# Nanobody variants against a MarR family transcriptional regulator

The target, a MarR family transcriptional regulator: MSTTGATGRPSGSTAEQQTGRAPDERPVGYWLKLVDRLIDQSFDDVFHRTGLTRRHWQVLNMIRDGVGDATTVDSVLSPFTAVGGSGPAGQAAGVSAEIADLQARGWVTQVGARWEVTVAGQHAYHDLLDAVSVSREQLAEGISREQYEQTIATLEQMARNLGWSPGR

The starting nanobody: QLQLVESGGGLVQAGGSMRLSCAASGFTFFDAIGWHRQAPGKQRELVAKIEGGSTNYDDSVKGRFTISRDNTKNTVYLQMNSLKVEDTAVYYCAAKDLLFGIFSSYWGQGTQVTVSS

Co-folded model of the target and the binder:
Amino acid sequence: MSTTGATGRPSGSTAEQQTGRAPDERPVGYWLKLVDRLIDQSFDDVFHRTGLTRRHWQVLNMIRDGVGDATTVDSVLSPFTAVGGSGPAGQAAGVSAEIADLQARGWVTQVGARWEVTVAGQHAYHDLLDAVSVSREQLAEGISREQYEQTIATLEQMARNLGWSPGR
Amino acid sequence: QLQLVESGGGLVQAGGSMRLSCAASGFTFFDAIGWHRQAPGKQRELVAKIEGGSTNYDDSVKGRFTISRDNTKNTVYLQMNSLKVEDTAVYYCAAKDLLFGIFSSYWGQGTQVTVSS
């Protein structure tokens, strides 16, 4: 729905037209939403309808890395993370639901005040990691480290220009 | 699969210097790479990292340790100068990959650094 379609660009009647020109005319917001949705779809494919989400994966990884103190896990995914989200989908309050699900699967267990990954959880993690890594390398195909770093720096600067800060 | 192999550890006298190396393979890039250490009886702690082209250091090593990356070899170094007995620990290379929502670190096996008085 472009209001400028009346400009009558030299090739305007190529309705067309569309074919090779569509990427050049799409705004950055289109690409951001598209890539994020395709990443979510890749996670859906990887998890094979196990009921896991991108957020379950993040929580499992944090616990595996030794960030298993319940207070710290909740703090890392605090309201500031929720404020940065675009909507209620995928932005459920706290990580209690994800931890409870992982615990119900037998993949994490609480030892004192800390969460730890069980033997079954380590096996599940490795299976999931293998599959996630395949999709990850497909996403990264043809992208250099420099291109990736420049992309992240640009997106971060855009976020800062729009009022985001890393400090909360 | 990402693999991280550390080298360069050993015994050194206080005030001395040592350089650790971490060879990374398996991914074309990752979001951060750096060094952690774990002293006996203590939790593993971050020492230095490179993230988005920027470097960060724990306050206890600022001015003494320098992290650097050789882009052509996919290798990360930790130059440790003015070493103290308190720097004695197992040093681990770790890389983070956040591109596809993988929030975890990949860890090397570690290399022992022992600083004697």

All structures and binding changes described here are computed predictions, not experimental observations.

## 1. Phe27Gln and Ser104Met

Binder Phe27, in CDR1, rests against target Arg136, while Ser104, in CDR3, hydrogen-bonds to target Asn61 and Asp65. What do Phe27Gln and Ser104Met do together?

Predicted affinity increases, and this candidate becomes the current lead. Gln27 keeps the Arg136 contact, and Met104 trades the hydrogen bonds for contact with target Trp57. Covering that ring may help, though neither mutation is isolated.

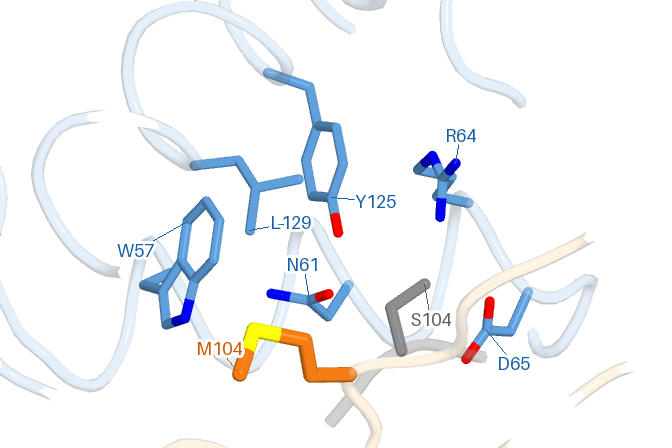
Ser104Met near target Trp57, Asn61 and Asp65, with the old side chain gray, the new one orange and target residues blue. Only one of the repeated predictions is pictured each time, with dashes for its possible hydrogen bonds; a bond that most other predictions lack is treated as absent in the text.

## 2. Met104Val and Ser105Thr

Binder Met104 touches target Trp57, and Ser105 hydrogen-bonds to target Arg64 and Asp65. How do Met104Val and Ser105Thr fare?

Computed binding goes up, and both are carried forward. Thr105 keeps those bonds, while Val104 meets target Leu129 as well as Trp57, suggesting a snug fit between them.

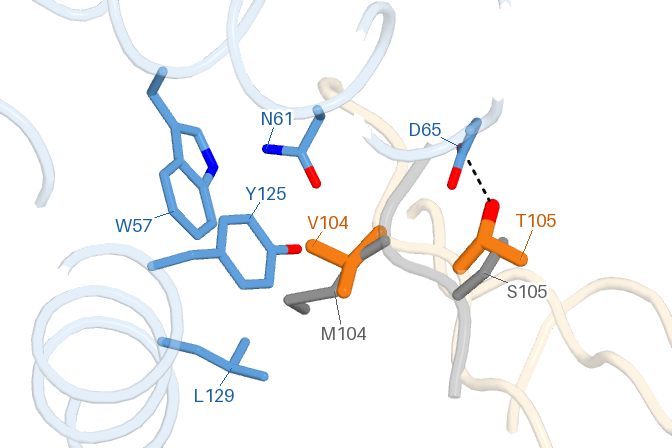
Met104Val and Ser105Thr near target Trp57, Asp65 and Leu129.

## 3. Val104Ser and Thr105Tyr

Binder Val104 contacts target Trp57 and Leu129, and Thr105 bonds to target Arg64 and Asp65. What follows from Val104Ser with Thr105Tyr?

Predicted affinity decreases sharply. Ser104 hydrogen-bonds to target Asn61, and Tyr105 makes only a backbone bond to Asp65. Lost hydrophobic contact, rearranged bonds or both could be responsible.

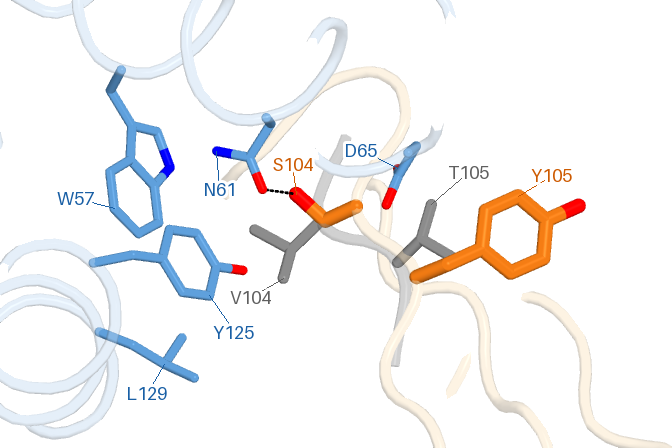
Val104Ser and Thr105Tyr near target Trp57, Asn61 and Asp65.

## 4. Asp31Glu and Thr105Ser

Binder Asp31 touches and hydrogen-bonds to target Tyr148, while Thr105 bonds to target Arg64 and Asp65. What is the effect of Asp31Glu with Thr105Ser?

The pair is predicted to be strongly deleterious, and the binder cannot be placed reliably. An earlier lead tolerates Ser105, so suspicion falls on the longer Glu31.

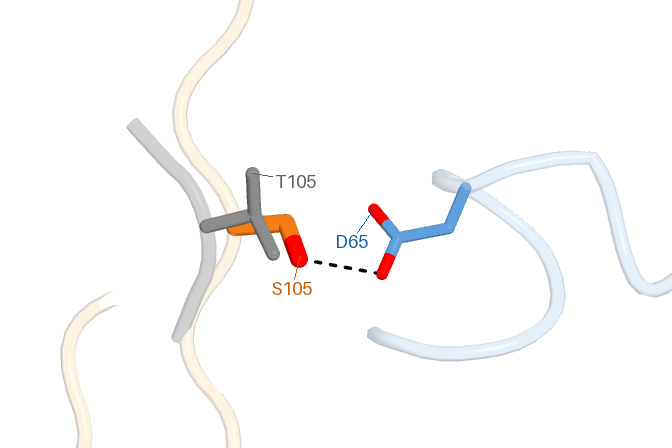
Thr105Ser beside target Asp65.

## 5. Gln27Phe and Val104Thr

Binder Gln27 lies against target Arg136, and Val104 against target Trp57 and Leu129. How does a candidate with Gln27Phe and Val104Thr compare?

It is inferior by the score. Phe27 finds no stable partner, and Thr104 only grazes its surroundings. A hydroxyl may suit this patch less than valine's methyl, but either mutation could carry the cost.

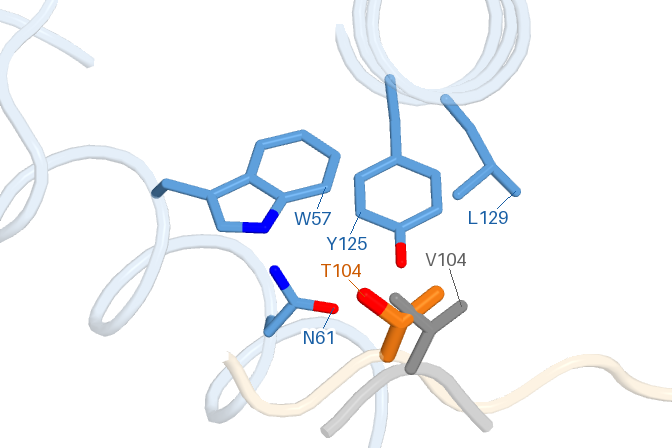
Val104Thr near target Trp57, Asn61, Tyr125 and Leu129.

## 6. Val104Leu

Binder Val104 sits between target Trp57 and Leu129. What does Val104Leu do?

Computed binding goes down steeply. Leu104 keeps Leu129 but loses Trp57, and binder Ile102 leaves target Gln58. Shape therefore seems to matter here as well as hydrophobicity.

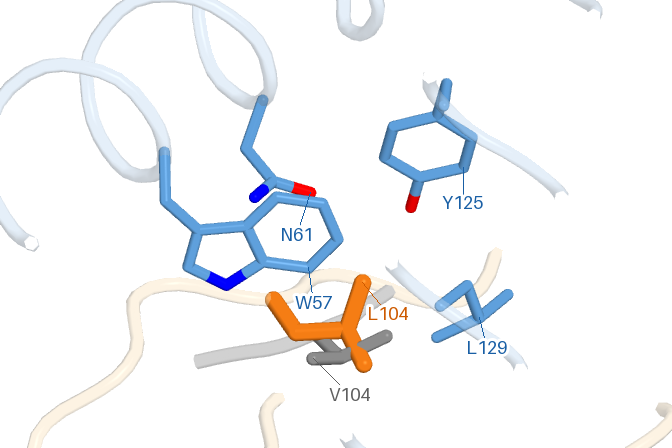
Val104Leu near target Trp57 and Leu129.

## 7. Gln27Phe

Binder Gln27 touches target Arg136. What happens with Gln27Phe alone?

The mutation is expected to reduce affinity. Phe27 contacts target Arg136 and Glu137, but binder Gln1 and Val104 lose target Leu129, and Ile102 loses target Gln58. These distant losses may outweigh the local gain. Phe27 could thus also account for candidate 5.

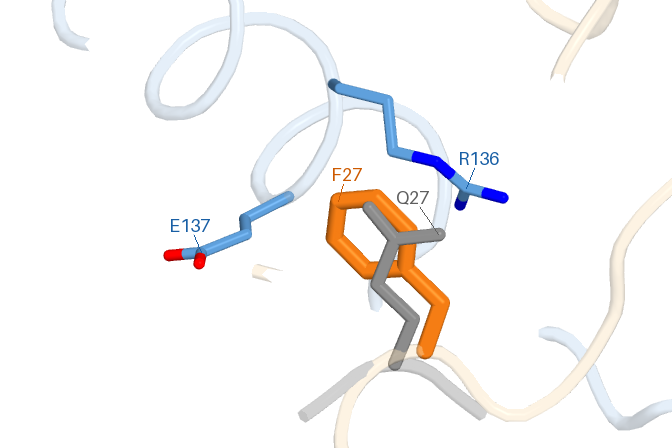
Gln27Phe near target Arg136 and Glu137.

## 8. Leu98Gly

Binder Leu98, in CDR3, just brushes target Tyr148. How does Leu98Gly fare?

It is predicted to be beneficial and joins the current lead. Gly98 itself makes little contact, but binder Leu99 gains target Ala140, and binder Thr28 and Gly101 form backbone hydrogen bonds to target Arg145 and Arg54, respectively. Although binder Phe100 and Phe103 lose some contact, glycine's flexibility may let the loop settle better.

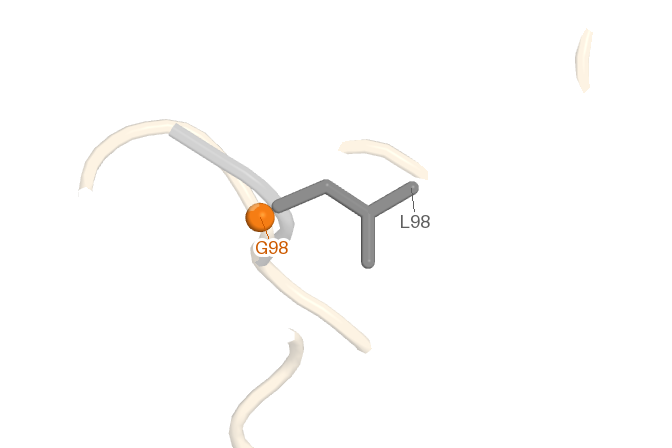
Leu98Gly, with no target residue close enough to draw.

## 9. Thr105Leu

Binder Thr105 hydrogen-bonds to target Asp65 and, through its backbone, to target Arg64. What does Thr105Leu change?

It is predicted to be neutral, so Thr105 stays. Leu105 keeps the backbone bond and still touches Asp65, suggesting that the hydroxyl is dispensable.

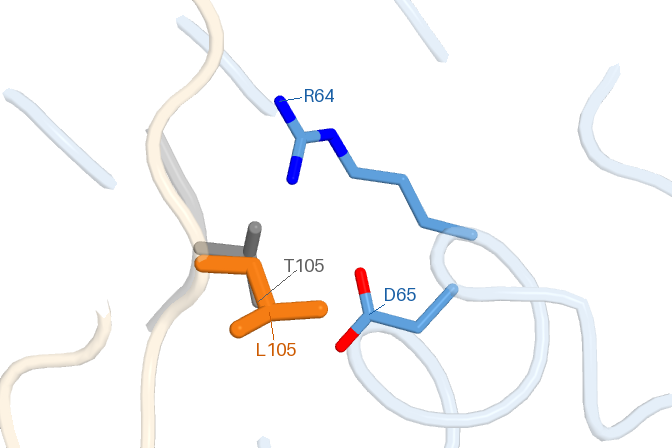
Thr105Leu near target Arg64 and Asp65.

## 10. Thr28His and Phe29Gly

The backbones of binder Thr28 and Phe29 bond to target Arg145 and Arg136, and the ring lies among target Ala140, Ile143, Arg145 and Tyr148. What comes of Thr28His with Phe29Gly?

Predicted affinity decreases. His28 touches Arg136 and Ala140, but Gly29 hardly reaches the target, and both backbone bonds disappear. Histidine probably cannot make up for those bonds and the missing ring.

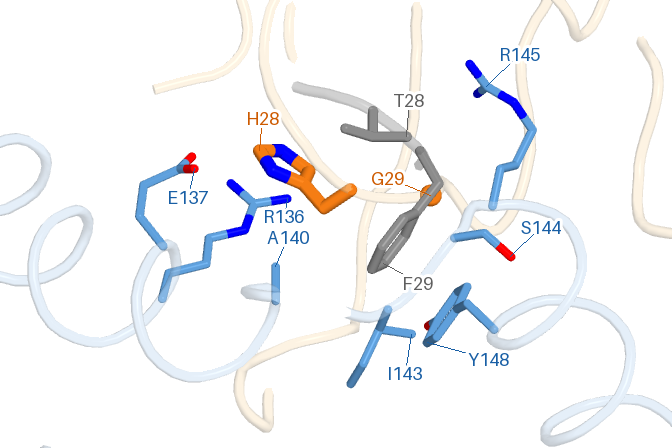
Thr28His and Phe29Gly near target Arg136, Ala140, Arg145 and Tyr148.

## 11. Val104Ser

In the current lead, binder Val104 rests against target Trp57. What does Val104Ser do alone?

Computed binding goes down sharply. Ser104 only skims target Trp57 and Asn61, and binder Gln1 loses target Leu129 and Asp130. Serine seems too small and polar to hold this patch.

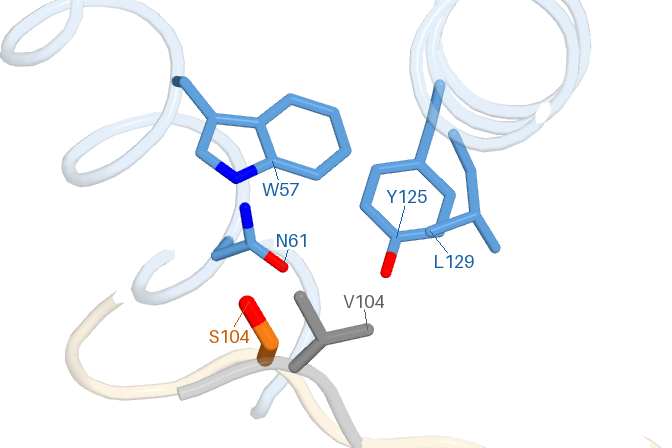
Val104Ser near target Trp57, Asn61 and Leu129.

## 12. Phe29Met and Gly101Gln

Binder Phe29 contacts target Ala140, Ile143, Arg145 and Tyr148 and bonds to target Arg136, while the Gly101 backbone bonds to target Arg54. How do Phe29Met and Gly101Gln fare?

This candidate is far inferior by the score. Met29 gains target Leu139 but loses Ile143 and Arg145, Gln101 meets target Phe80, and both backbone bonds vanish. Losing either the flat ring or glycine's flexibility could explain it.

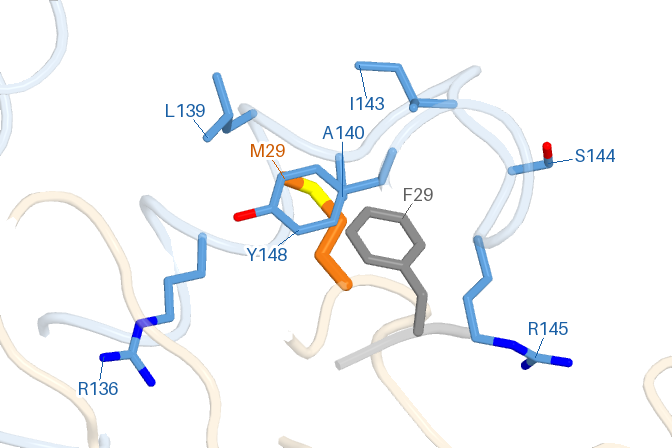
Phe29Met near target Leu139, Ala140, Ile143 and Tyr148.

## 13. Leu99Arg and Ile102Leu

Binder Leu99 touches target Arg136, Leu139, Ala140 and Tyr148, and Ile102 touches target Trp57, Gln58 and Asn61. What follows from Leu99Arg with Ile102Leu?

Together they are expected to reduce affinity. Arg99 forms a salt bridge with target Glu137 but sits near the positive Arg136 and gives up Leu139 and Ala140. Leu102 keeps Trp57 and reaches target Phe43, Val132 and Arg136. Repulsion and lost packing plausibly outweigh the gains.

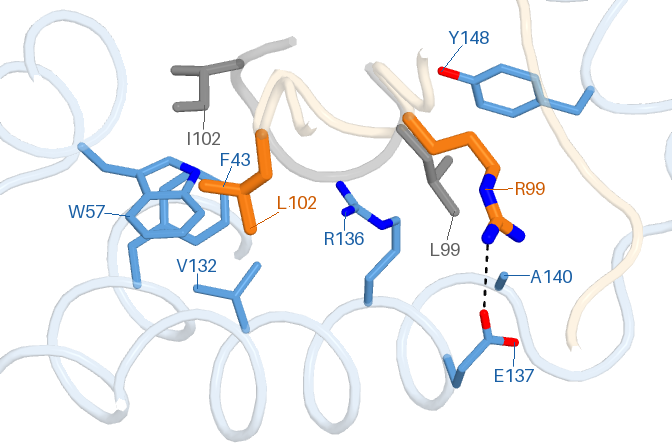
Leu99Arg and Ile102Leu near target Phe43, Trp57, Arg136 and Glu137.

## 14. Gly26Arg and Asp97Tyr

Binder Gly26 grazes target Glu137, and Asp97 forms a salt bridge with target Arg136. What do Gly26Arg and Asp97Tyr do?

Predicted affinity decreases greatly. Arg26 makes little contact, Tyr97 lies against target Ser133 and Arg136, and the binder shifts. Losing the original salt bridge is a likely cause, even though binder Asp31 now pairs with Arg136.

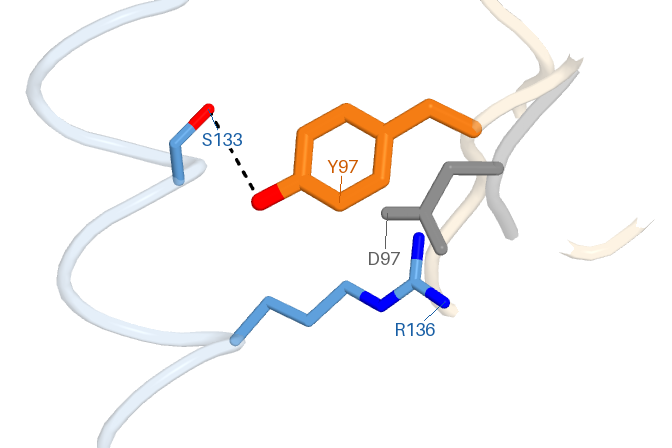
Asp97Tyr near target Ser133 and Arg136.

## 15. Asp97Gly and Gly98Ala

Binder Asp97 pairs with target Arg136, and Gly98 brushes target Tyr148. What is the effect of Asp97Gly with Gly98Ala?

The combination is predicted to be strongly deleterious. No trustworthy complex emerges, so contacts cannot explain it, although removing the acid is a possible cause shared with candidate 14.

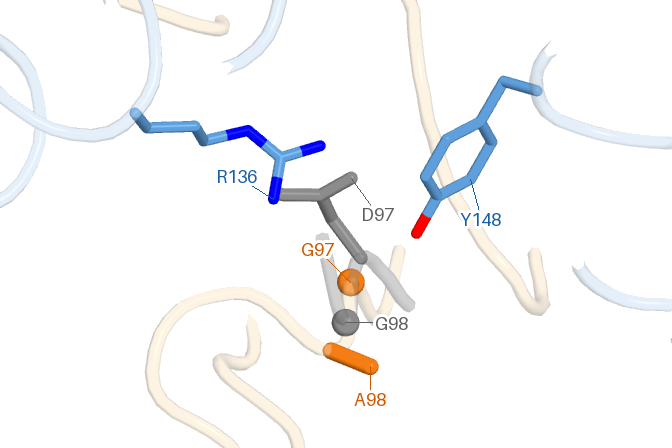
Asp97Gly and Gly98Ala near target Arg136 and Tyr148.

## 16. Gln27Tyr

Binder Gln27 leans on target Arg136. How does Gln27Tyr compare?

Computed binding is essentially unchanged, and Gln27 stays. Tyr27 touches target Arg136 and Glu137 and hydrogen-bonds to target Ser133. That bond may be why tyrosine is tolerated where phenylalanine, in an earlier lead, is not.

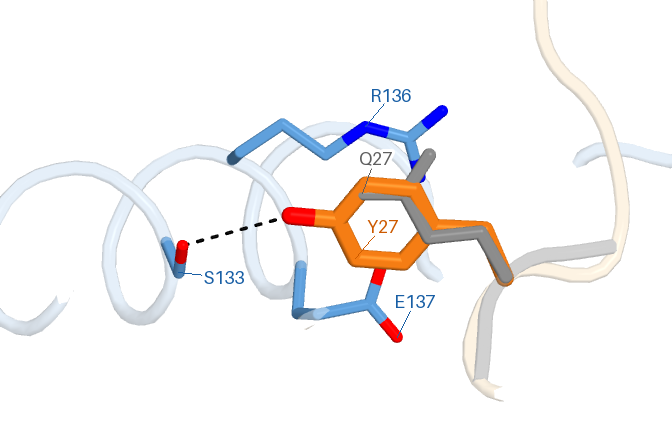
Gln27Tyr near target Ser133, Arg136 and Glu137.

## 17. Gln27Arg and Leu99Val

Binder Gln27 and Leu99 both touch target Arg136, and Leu99 also meets target Leu139, Ala140 and Tyr148. What comes of Gln27Arg with Leu99Val?

They are expected to reduce affinity greatly. Arg27 pairs with target Glu137 but brings positive charge beside Arg136, and Val99 contacts only target Val132. Repulsion and valine's shorter reach may both contribute.

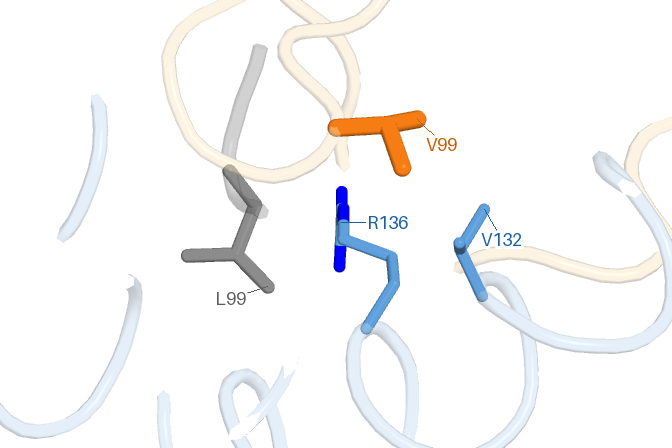
Leu99Val near target Val132 and Arg136, with the old binder laid onto the new pose.

## 18. Phe29Glu and Phe100Ile

Binder Phe29 bonds to target Arg136 and lies among Ala140, Ile143, Arg145 and Tyr148. Binder Phe100 contacts target Ile39, Ser42, Phe43, Val132, Ser135 and Arg136. How do Phe29Glu and Phe100Ile fare?

Computed binding goes down steeply. Glu29 gains a salt bridge to Arg136 but loses Ala140, Ile143 and Tyr148, while Ile100 gains target Leu139 but loses Ile39 and Ser42. The new charge pair apparently cannot replace the aromatic packing.

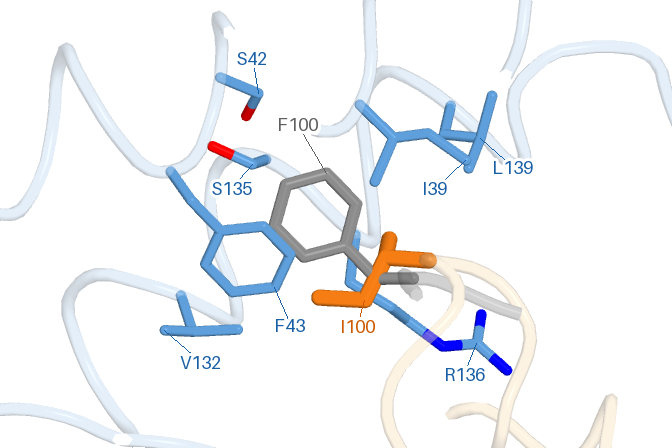
Phe100Ile near target Ile39, Ser42, Phe43 and Val132.

## What this target wants from a binder

Candidate 8 is the best overall, with predicted affinity far above the start. It carries Phe27Gln, Leu98Gly, Ser104Val and Ser105Thr.

Its sequence: QLQLVESGGGLVQAGGSMRLSCAASGQTFFDAIGWHRQAPGKQRELVAKIEGGSTNYDDSVKGRFTISRDNTKNTVYLQMNSLKVEDTAVYYCAAKDGLFGIFVTYWGQGTQVTVSS

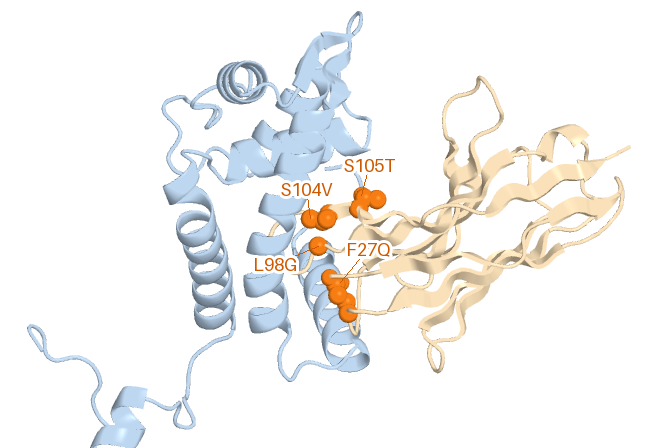
The final complex, with the target pale blue, the binder pale orange and side chains that differ from the start as orange spheres.

The predictions favor hydrophobic side chains against the target's helices: rings at binder positions 29 and 100, leucine at 99 and isoleucine at 102. They also favor binder Asp97 opposite target Arg136 and binder Asp31 beside target Tyr148. All these preferences are inferred from contacts and paired mutations.

Single mutations give firmer support to a compact, nonpolar valine at binder position 104, against target Trp57, and to glycine at 98. Position 27 accepts glutamine or tyrosine, and 105 accepts threonine or leucine.

The predictions disfavor serine or leucine at 104 and phenylalanine at 27. Less certainly, they argue against removing the rings at 29 and 100, losing the acid at 97, or placing positive charge beside target Arg136.